# Antibody Fv design against a DUF4160 domain-containing protein

The target is a DUF4160 domain-containing protein from the Terrabacteria group.

Target sequence: MPELCRFNGLIIRMFFDDVKRHYKPHVHVIYNKYKATIALDGEVLSGKLPAKEMKRVLAWITLREDELYEAWTKAVRKEDFGKINP

Starting heavy and light chains, each numbered sequentially: VH: QVQLVQSGGGLVKPGGSLRLSCAASGFTIYKNQMSWIRQAPGKGLEWVSDIGQRVEHEEYADFVKGRLTISRDNVKNSMYLHMNSLRVEDTAVYYCARVHRGLDVWGQGTLVTVSA VL: EIVMTQSPGTLSLSPGETATLSCRASQMVEDNNVAWYQQRRGQAPRLLIYGASKRYTDTPDRFRGSGSGTDFILTISRLEPEDFAVYYCQYQTYLTATFGQGTKLEIK

Computed backbone of the complex, before any changes:
Amino acid sequence: MPELCRFNGLIIRMFFDDVKRHYKPHVHVIYNKYKATIALDGEVLSGKLPAKEMKRVLAWITLREDELYEAWTKAVRKEDFGKINP
Amino acid sequence: QVQLVQSGGGLVKPGGSLRLSCAASGFTIYKNQMSWIRQAPGKGLEWVSDIGQRVEHEEYADFVKGRLTISRDNVKNSMYLHMNSLRVEDTAVYYCARVHRGLDVWGQGTLVTVSA
Amino acid sequence: EIVMTQSPGTLSLSPGETATLSCRASQMVEDNNVAWYQQRRGQAPRLLIYGASKRYTDTPDRFRGSGSGTDFILTISRLEPEDFAVYYCQYQTYLTATFGQGTKLEIK
Repeated sequence: MPELCRFNGLIIRMFFDDVKRHYKPHVHVIYNKYKATIALDGEVLSGKLPAKEMKRVLAWITLREDELYEAWTKAVRKEDFGKINP
Repeated sequence: QVQLVQSGGGLVKPGGSLRLSCAASGFTIYKNQMSWIRQAPGKGLEWVSDIGQRVEHEEYADFVKGRLTISRDNVKNSMYLHMNSLRVEDTAVYYCARVHRGLDVWGQGTLVTVSA
Repeated sequence: EIVMTQSPGTLSLSPGETATLSCRASQMVEDNNVAWYQQRRGQAPRLLIYGASKRYTDTPDRFRGSGSGTDFILTISRLEPEDFAVYYCQYQTYLTATFGQGTKLEIK
């Protein structure tokens, strides 16, 4: 499962095969035992994170918005997409 | 106020072409997933096509594949449905809608009539 | 392909009664992707319920969505005259949607 980024104990992954389950572009976030699916526009689609970690992820999504949408486009096309900085 | 205003319908003969327009105000079309839905007279709702938020990706229902094309113009903040090779069974009211936790904003609908 | 099947096709009731509308998915679906719409005659549809059970803005609290997995229910308590309309359930995935065939709620 392709990992986009890892920082502060957060692991952020993006899957094309999961596209059909959620109705818009998204990432999967893992922090300890917590898991969340978060849309690239900031909507939490499923799961939850501790409040502090949620704020960090949402800030990162905003910061890397263009790169995240580019990665999503490649994922949909079954193309490789690299990692994204923290 | 969030609003979708539609135009461009009418009467065409089978095999004809038409372009439907959907103009948004109060939000940016490019930043939202957008949808076309149709409803034949006296029938239920039928999904036609979606275009993705911030991406160049669109999908179509099988029954319109190859004949209809969805697009958007970010300068005009508008979405279009380009309809070609129209058939009598394409006769319907066509709605545009925004996808945001369901289809939360709908246009008023545009009638397309395909008749010999 | 996921099919959403609504029942009954038509439901005849009087104001003040409670309506129960059913929507069944052909396989397990994500509840977050299920929505309900109302369409009054001559009007565009409007969103009532999203995420299977969450009321959209300005949806009266007499509208309740419930169910999960394959079976979803819209319950309308204390029917008002304006509630007699057609109701559609919908399943939305990435760039793809499917509607149930509709349930017509008509005045007895």

All structures and effects described here are predictions from a structural model and have not been verified by measurement.

Trial 1. Predicted effect on affinity, light Y94F: detrimental. In the starting design, light Tyr94 of CDR-L3 packs against target Tyr23, Lys24, Pro25, Trp72 and Val76, and hydrogen bonds to Trp72. Phenylalanine keeps most of this packing and reaches target Val19, but loses the Lys24 contact and the hydrogen bond. The missing hydroxyl is the likely cost, and the tyrosine stays.

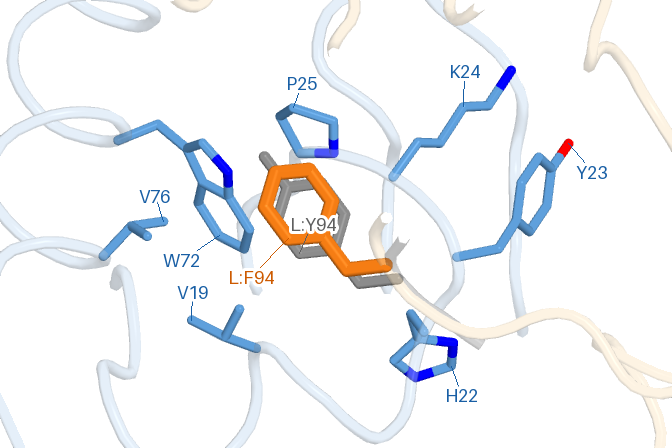
Light Y94F, with the old side chain in gray, the new one in orange, and target residues including Tyr23, Pro25 and Trp72 in blue. The close-ups each come from a single predicted structure, whose polar contacts are dashed; the text goes by what most predictions agree on, which may be fewer bonds.

Trial 2. Judged against the best design so far, light T93S is predicted to improve binding. Light Thr93, in CDR-L3, only grazes target Tyr23. Serine packs against target Lys20 and hydrogen bonds to its backbone. Its neighbors engage too: light Tyr91 bonds to the Lys20 backbone, and light Tyr94 forms a backbone-to-backbone hydrogen bond with target Val19. Removing the threonine methyl probably lets the loop settle against this short helix. The mutation is carried forward.

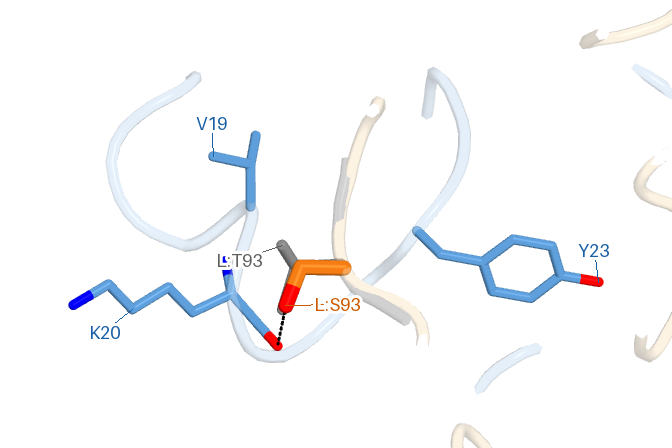
Light T93S with target Val19, Lys20 and Tyr23.

Trial 3. The expectation is that light Y94L greatly weakens binding. Light Tyr94 now touches target Phe16, Val19, Tyr23, Lys24, Pro25 and Trp72, with hydrogen bonds to Val19 and Trp72. With leucine, the model cannot place the antibody reliably, so there are no new contacts to compare. Leucine has neither a flat ring nor a hydroxyl, which suggests that hydrophobicity alone is not enough here.

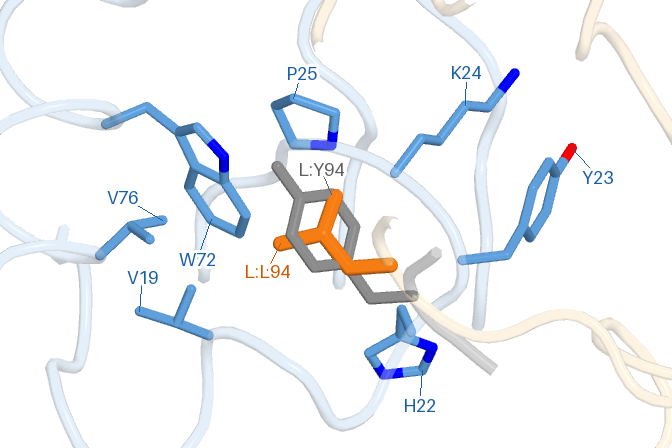
Light Y94L with target Val19, Tyr23, Pro25 and Trp72.

Trial 4. Predicted effect on affinity, light E30V: detrimental. Both glutamate and valine pack against target Arg21 from CDR-L1, but the surroundings change. Light Asn33, Tyr91 and Tyr94 lose their hydrogen bonds to the backbone of target Arg21, Lys20 and Val19, respectively. New contacts, including a salt bridge from heavy Glu59 to target Lys20, apparently do not compensate. Glutamate's negative charge may help position the light chain on this basic stretch.

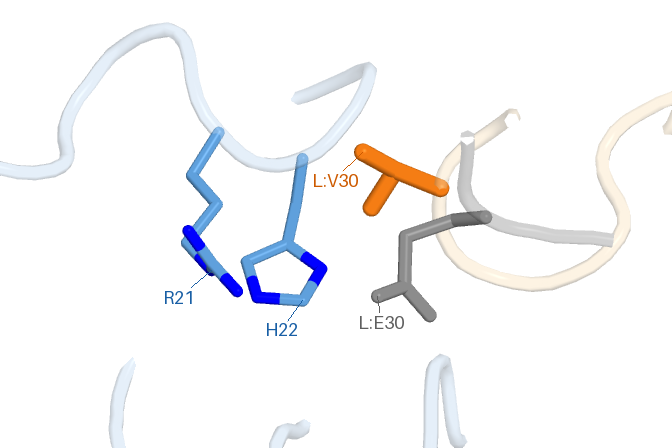
Light E30V with target Arg21 and His22.

Trial 5. Compared with the best design so far, heavy R101N is predicted to bind far more weakly. Heavy Arg101, in CDR-H3, forms a salt bridge with target Glu43 and a backbone hydrogen bond to target Tyr23. Asparagine keeps the backbone bond and adds another to Tyr23, but no longer reaches Glu43. Heavy Gln53 also loses its bond to target Asp41. The acidic loop seems to need a long, positively charged partner.

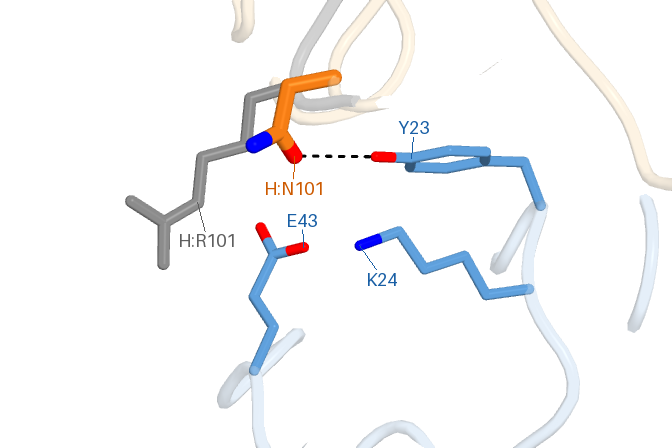
Heavy R101N with target Tyr23, Lys24 and Glu43.

Trial 6. The prediction is that light S93K sharply weakens binding. Lysine gives up serine's hydrogen bond and packing with target Lys20, and only brushes that residue and Tyr23. The backbone bond between light Tyr94 and target Val19 disappears, as do the links from heavy Gln53 and Arg54 to target Asp41 and Asp66. A long, positive side chain is probably a poor fit beside Lys20 in both size and charge.

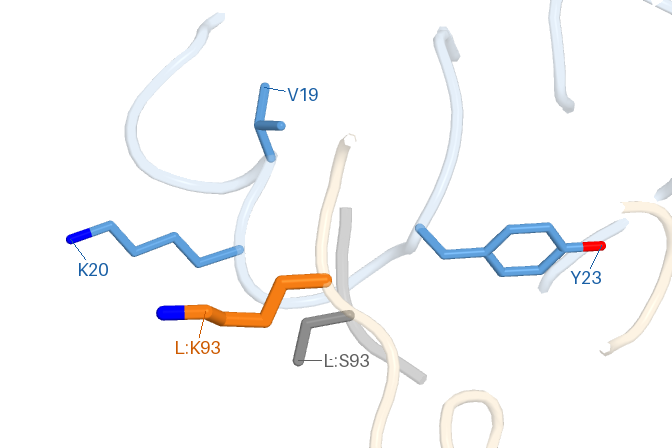
Light S93K with target Val19, Lys20 and Tyr23.

Trial 7. Expected effect on affinity, light N33D: strongly detrimental. Light Asn33, in CDR-L1, hydrogen bonds to the backbone of target Arg21. Aspartate makes only glancing contact with target Arg21, His22 and Tyr23, and light Tyr94 loses its bond to target Val19. Although similar in size to asparagine, aspartate cannot donate a hydrogen bond to a backbone carbonyl, which may outweigh any attraction to the nearby arginine.

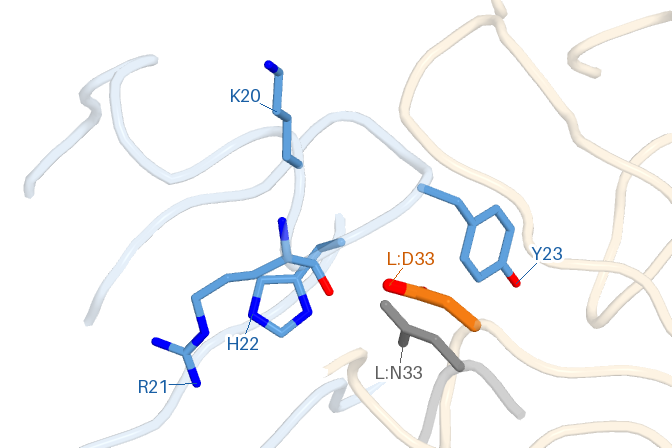
Light N33D with target Arg21, His22 and Tyr23.

Trial 8. Relative to the best design so far, light Y94E confers much weaker predicted binding. Tyrosine sits among the largely nonpolar side chains of target Phe16, Val19, Pro25 and Trp72. The glutamate variant yields no dependable model of the complex. Glutamate can accept hydrogen bonds, but it would presumably bring a charge into this site while removing the ring that fills it.

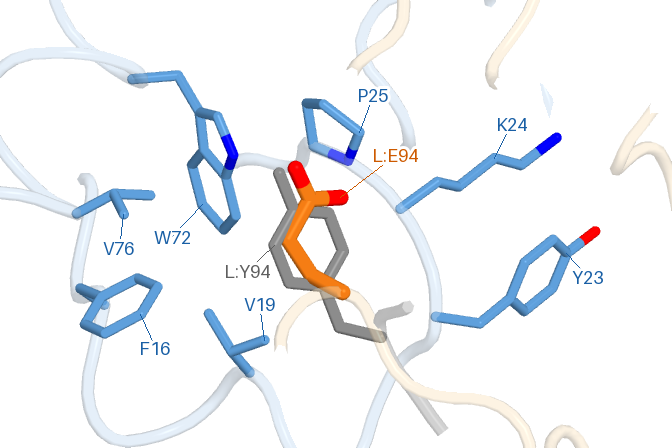
Light Y94E with target Phe16, Val19, Pro25 and Trp72.

Trial 9. The model suggests that light N33H greatly weakens binding. Histidine keeps the bond to the target Arg21 backbone, adds one to Tyr23, and packs against Arg21, His22 and Tyr23. The heavy chain loses out, however: Val99 and Arg101 give up their contacts with target Tyr23, and Gln53 its bond to target Asp41. The larger ring may displace Tyr23 relative to CDR-H3. Together with N33D, this points to a need for a compact hydrogen bond donor.

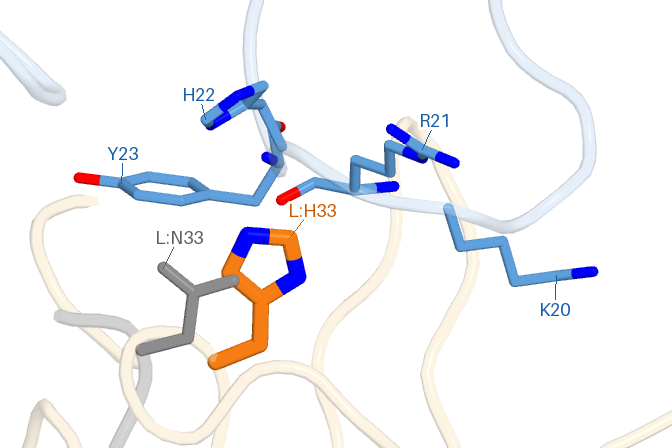
Light N33H with target Arg21, His22 and Tyr23.

Trial 10. Predicted effect on affinity, light Y91G: strongly detrimental. Light Tyr91 hydrogen bonds to the backbone of target Lys20, whereas glycine makes no lasting contact. The antibody shifts on the target. Light Glu30 and Asp31 pick up contacts with target Lys20 and His22, while heavy Gln53, Arg54 and Val99 each lose a partner. The tyrosine probably supports the shape of CDR-L3 as well as supplying a bond.

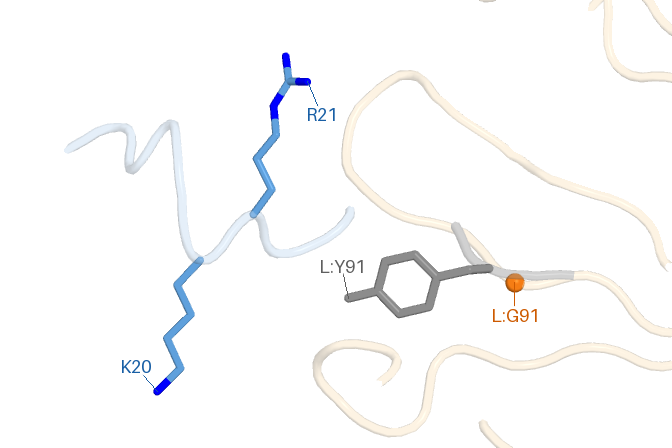
Light Y91G with target Lys20 and Arg21.

Trial 11. Judged against the best design so far, heavy H100K is expected to diminish binding. Heavy His100, in CDR-H3, lies at the edge of contact with target Tyr23 and Lys24. With lysine, this position makes a backbone hydrogen bond to Tyr23, but heavy Arg101 loses its own, so the bond merely moves. Placing a positive charge near target Lys24 may account for the decline.

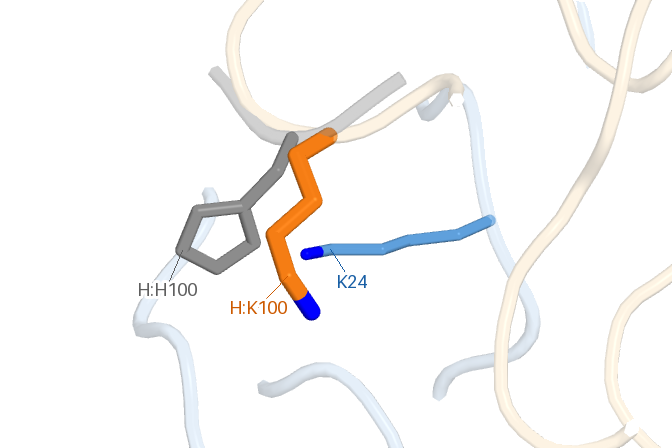
Heavy H100K with target Lys24.

Trial 12. The expectation is that light S93G weakens binding. Glycine loses serine's hydrogen bond and packing with target Lys20 and only skims the nearby residues. Light Asn32 gains contacts with target His22 and Tyr23, while heavy Gln53 loses its bond to target Asp41. Smallness alone seems insufficient: serine offers a side chain for Lys20 to rest against, and glycine may also loosen the loop.

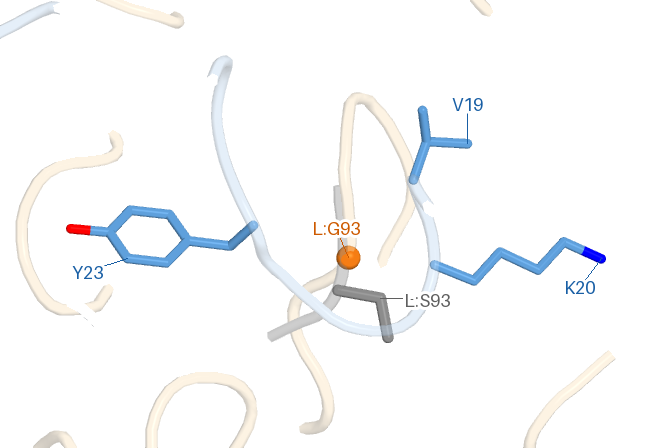
Light S93G with target Val19, Lys20 and Tyr23.

Trial 13. Predicted effect on affinity, light Y94F in the design carrying light Ser93: strongly detrimental. The loss is larger than in trial 1, and this time the model finds no trustworthy placement for the antibody. Phenylalanine differs only by the hydroxyl, so the tyrosine's hydrogen bond to target Trp72 again looks important. Without reliable new contacts, the greater penalty remains unexplained.

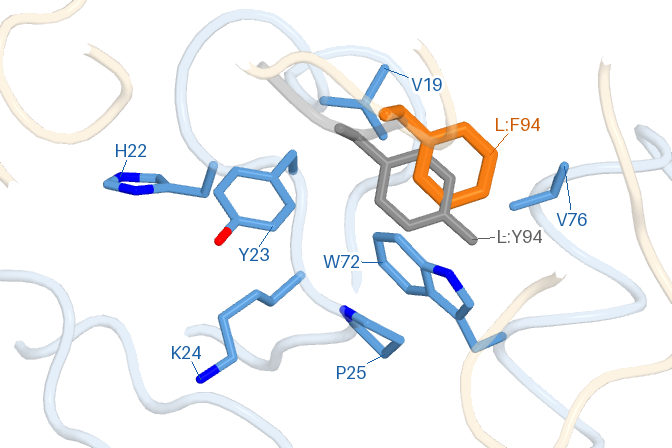
Light Y94F with target Val19, Tyr23, Pro25 and Trp72.

Trial 14. Set against the best design so far, light Y94S confers greatly diminished binding in the model. The position of the antibody is again too uncertain to assign contacts. Serine retains a hydroxyl, but is probably too short to reach target Trp72 or to replace the ring's packing around Phe16, Tyr23 and Pro25. The variants tried here suggest that ring and hydroxyl are needed together.

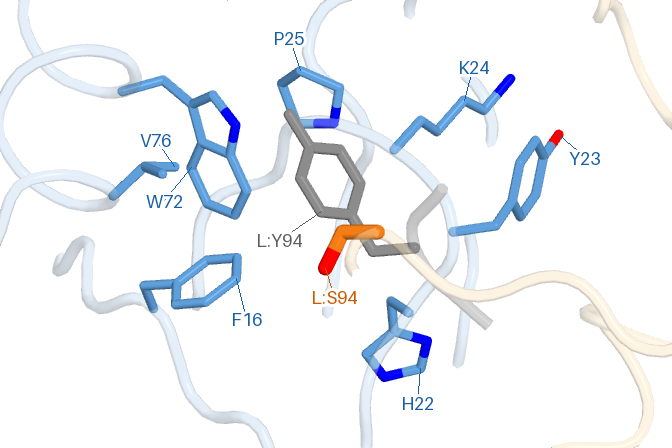
Light Y94S with target Phe16, Tyr23, Pro25 and Trp72.

Trial 15. The prediction is that heavy H57W greatly weakens binding. Heavy His57, in CDR-H2, packs against Val76 on a target helix. Tryptophan could in principle cover more of this nonpolar surface, but the variant gives no reliable bound structure. Its double ring may be too bulky for the space, although there are no new contacts to confirm this.

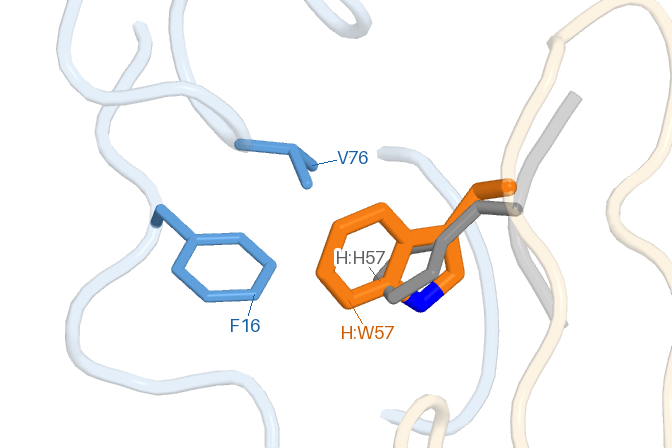
Heavy H57W with target Phe16 and Val76.

Trial 16. Predicted effect on affinity, heavy V99I: beneficial. Both side chains pack against target Tyr23 from CDR-H3. With isoleucine, heavy Gln33 hydrogen bonds to the Tyr23 backbone and packs against target Lys24, and heavy His100 bonds to Lys24. Heavy Arg101 loses its packing with target Glu43 but keeps the salt bridge. The extra carbon probably improves the fit around Tyr23, seating this loop better against the heavy chain. The mutation is carried forward alongside light T93S.

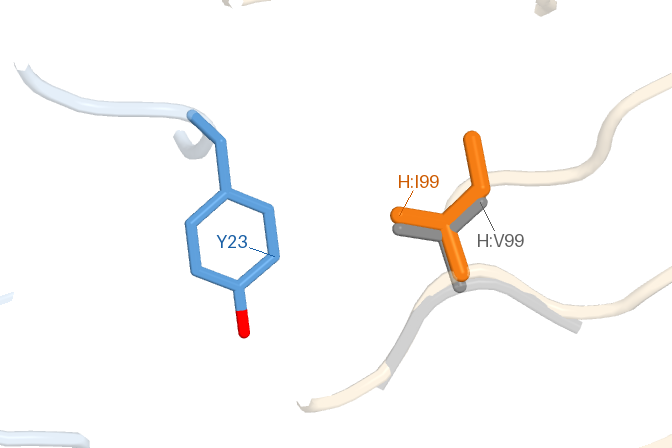
Heavy V99I with target Tyr23.

Trial 17. Judged against the best design so far, which now includes heavy Ile99, light S93G is predicted to diminish binding. Here serine packs against target Lys20 without a steady hydrogen bond, and glycine loses that packing. Light Asn32 gains bonds to target His22 and the Tyr23 backbone, and heavy Arg101 packs against target Glu43 again. As in trial 12, gains elsewhere seem not to replace serine's fit against Lys20.

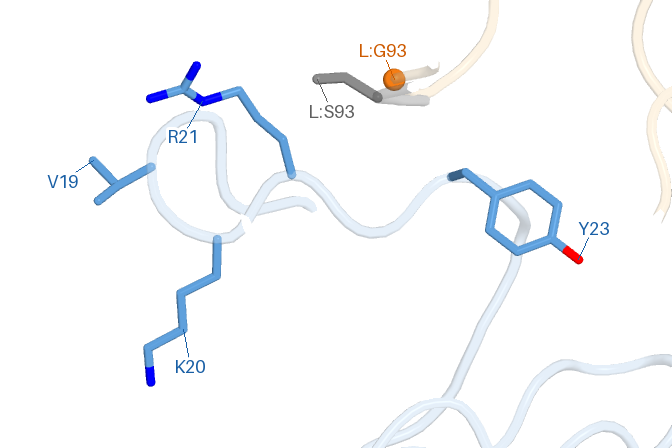
Light S93G with target Val19, Lys20, Arg21 and Tyr23.

Trial 18. The model suggests that heavy H57R weakens binding. Arginine packs against target Val76 just as histidine does, and heavy Arg101 regains its packing with target Glu43. The contacts do not explain the decline. One possibility, consistent with H57W, is that this position suits a side chain no larger than histidine.

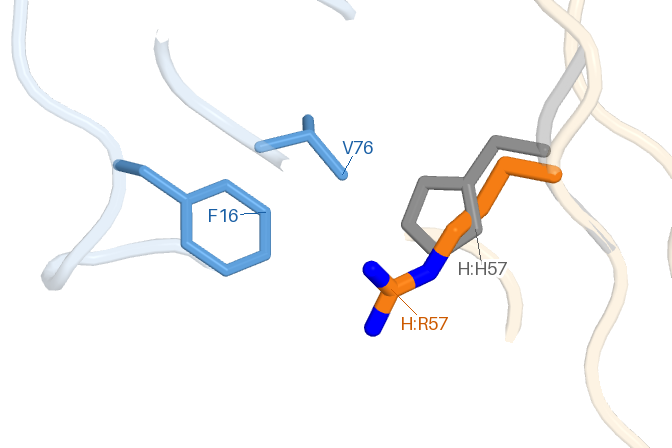
Heavy H57R with target Phe16 and Val76.

The best design overall comes from trial 16 and combines light T93S with heavy V99I. Its interface is modelled with confidence, and it is predicted to bind far better than the starting design.

Final sequences: VH: QVQLVQSGGGLVKPGGSLRLSCAASGFTIYKNQMSWIRQAPGKGLEWVSDIGQRVEHEEYADFVKGRLTISRDNVKNSMYLHMNSLRVEDTAVYYCARIHRGLDVWGQGTLVTVSA VL: EIVMTQSPGTLSLSPGETATLSCRASQMVEDNNVAWYQQRRGQAPRLLIYGASKRYTDTPDRFRGSGSGTDFILTISRLEPEDFAVYYCQYQSYLTATFGQGTKLEIK

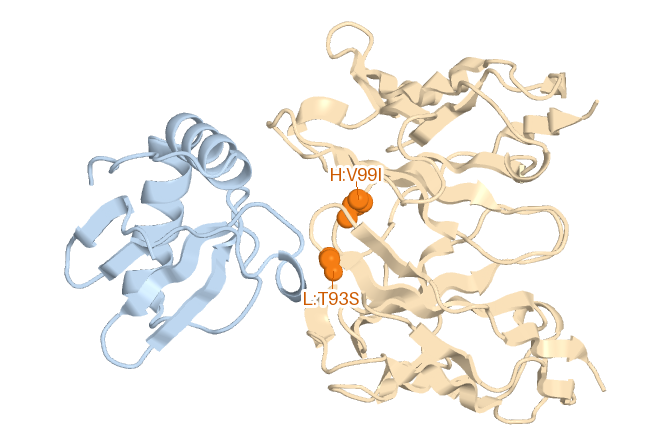
The final complex, with the target in pale blue, the antibody in pale orange and the side chains that differ from the start as orange spheres.

The predictions favor a binder that grips the target from Val19 to Pro25 with both chains, meeting around Tyr23. Light position 94 needs tyrosine, whose ring packs between this stretch and Trp72 while its hydroxyl appears to bond to Trp72. The target backbone from Val19 to Arg21 is best served by light Asn33, Tyr91 and Tyr94, with a small serine at light 93 and glutamate at light 30 beside Arg21.

On the heavy chain, the predictions favor isoleucine at 99 against target Tyr23, histidine at 100 beside Lys24, and arginine at 101 for Glu43. Histidine at heavy 57 is preferred against target Val76. Heavy Gln33 also bonds to the target Tyr23 backbone, Gln53 to Tyr69, and Arg54 pairs with Glu65 and Asp66, though none of these three is tested by mutation.

The predictions argue against replacing light Tyr94 or heavy Arg101, putting lysine near target Lys20 or Lys24, using glycine at light 91 or 93, placing an acid at light 33, and adding bulk at light 33 or heavy 57. They favor small changes in shape that help neighboring residues engage, and extra contacts at one position count for little if they disturb those already in place.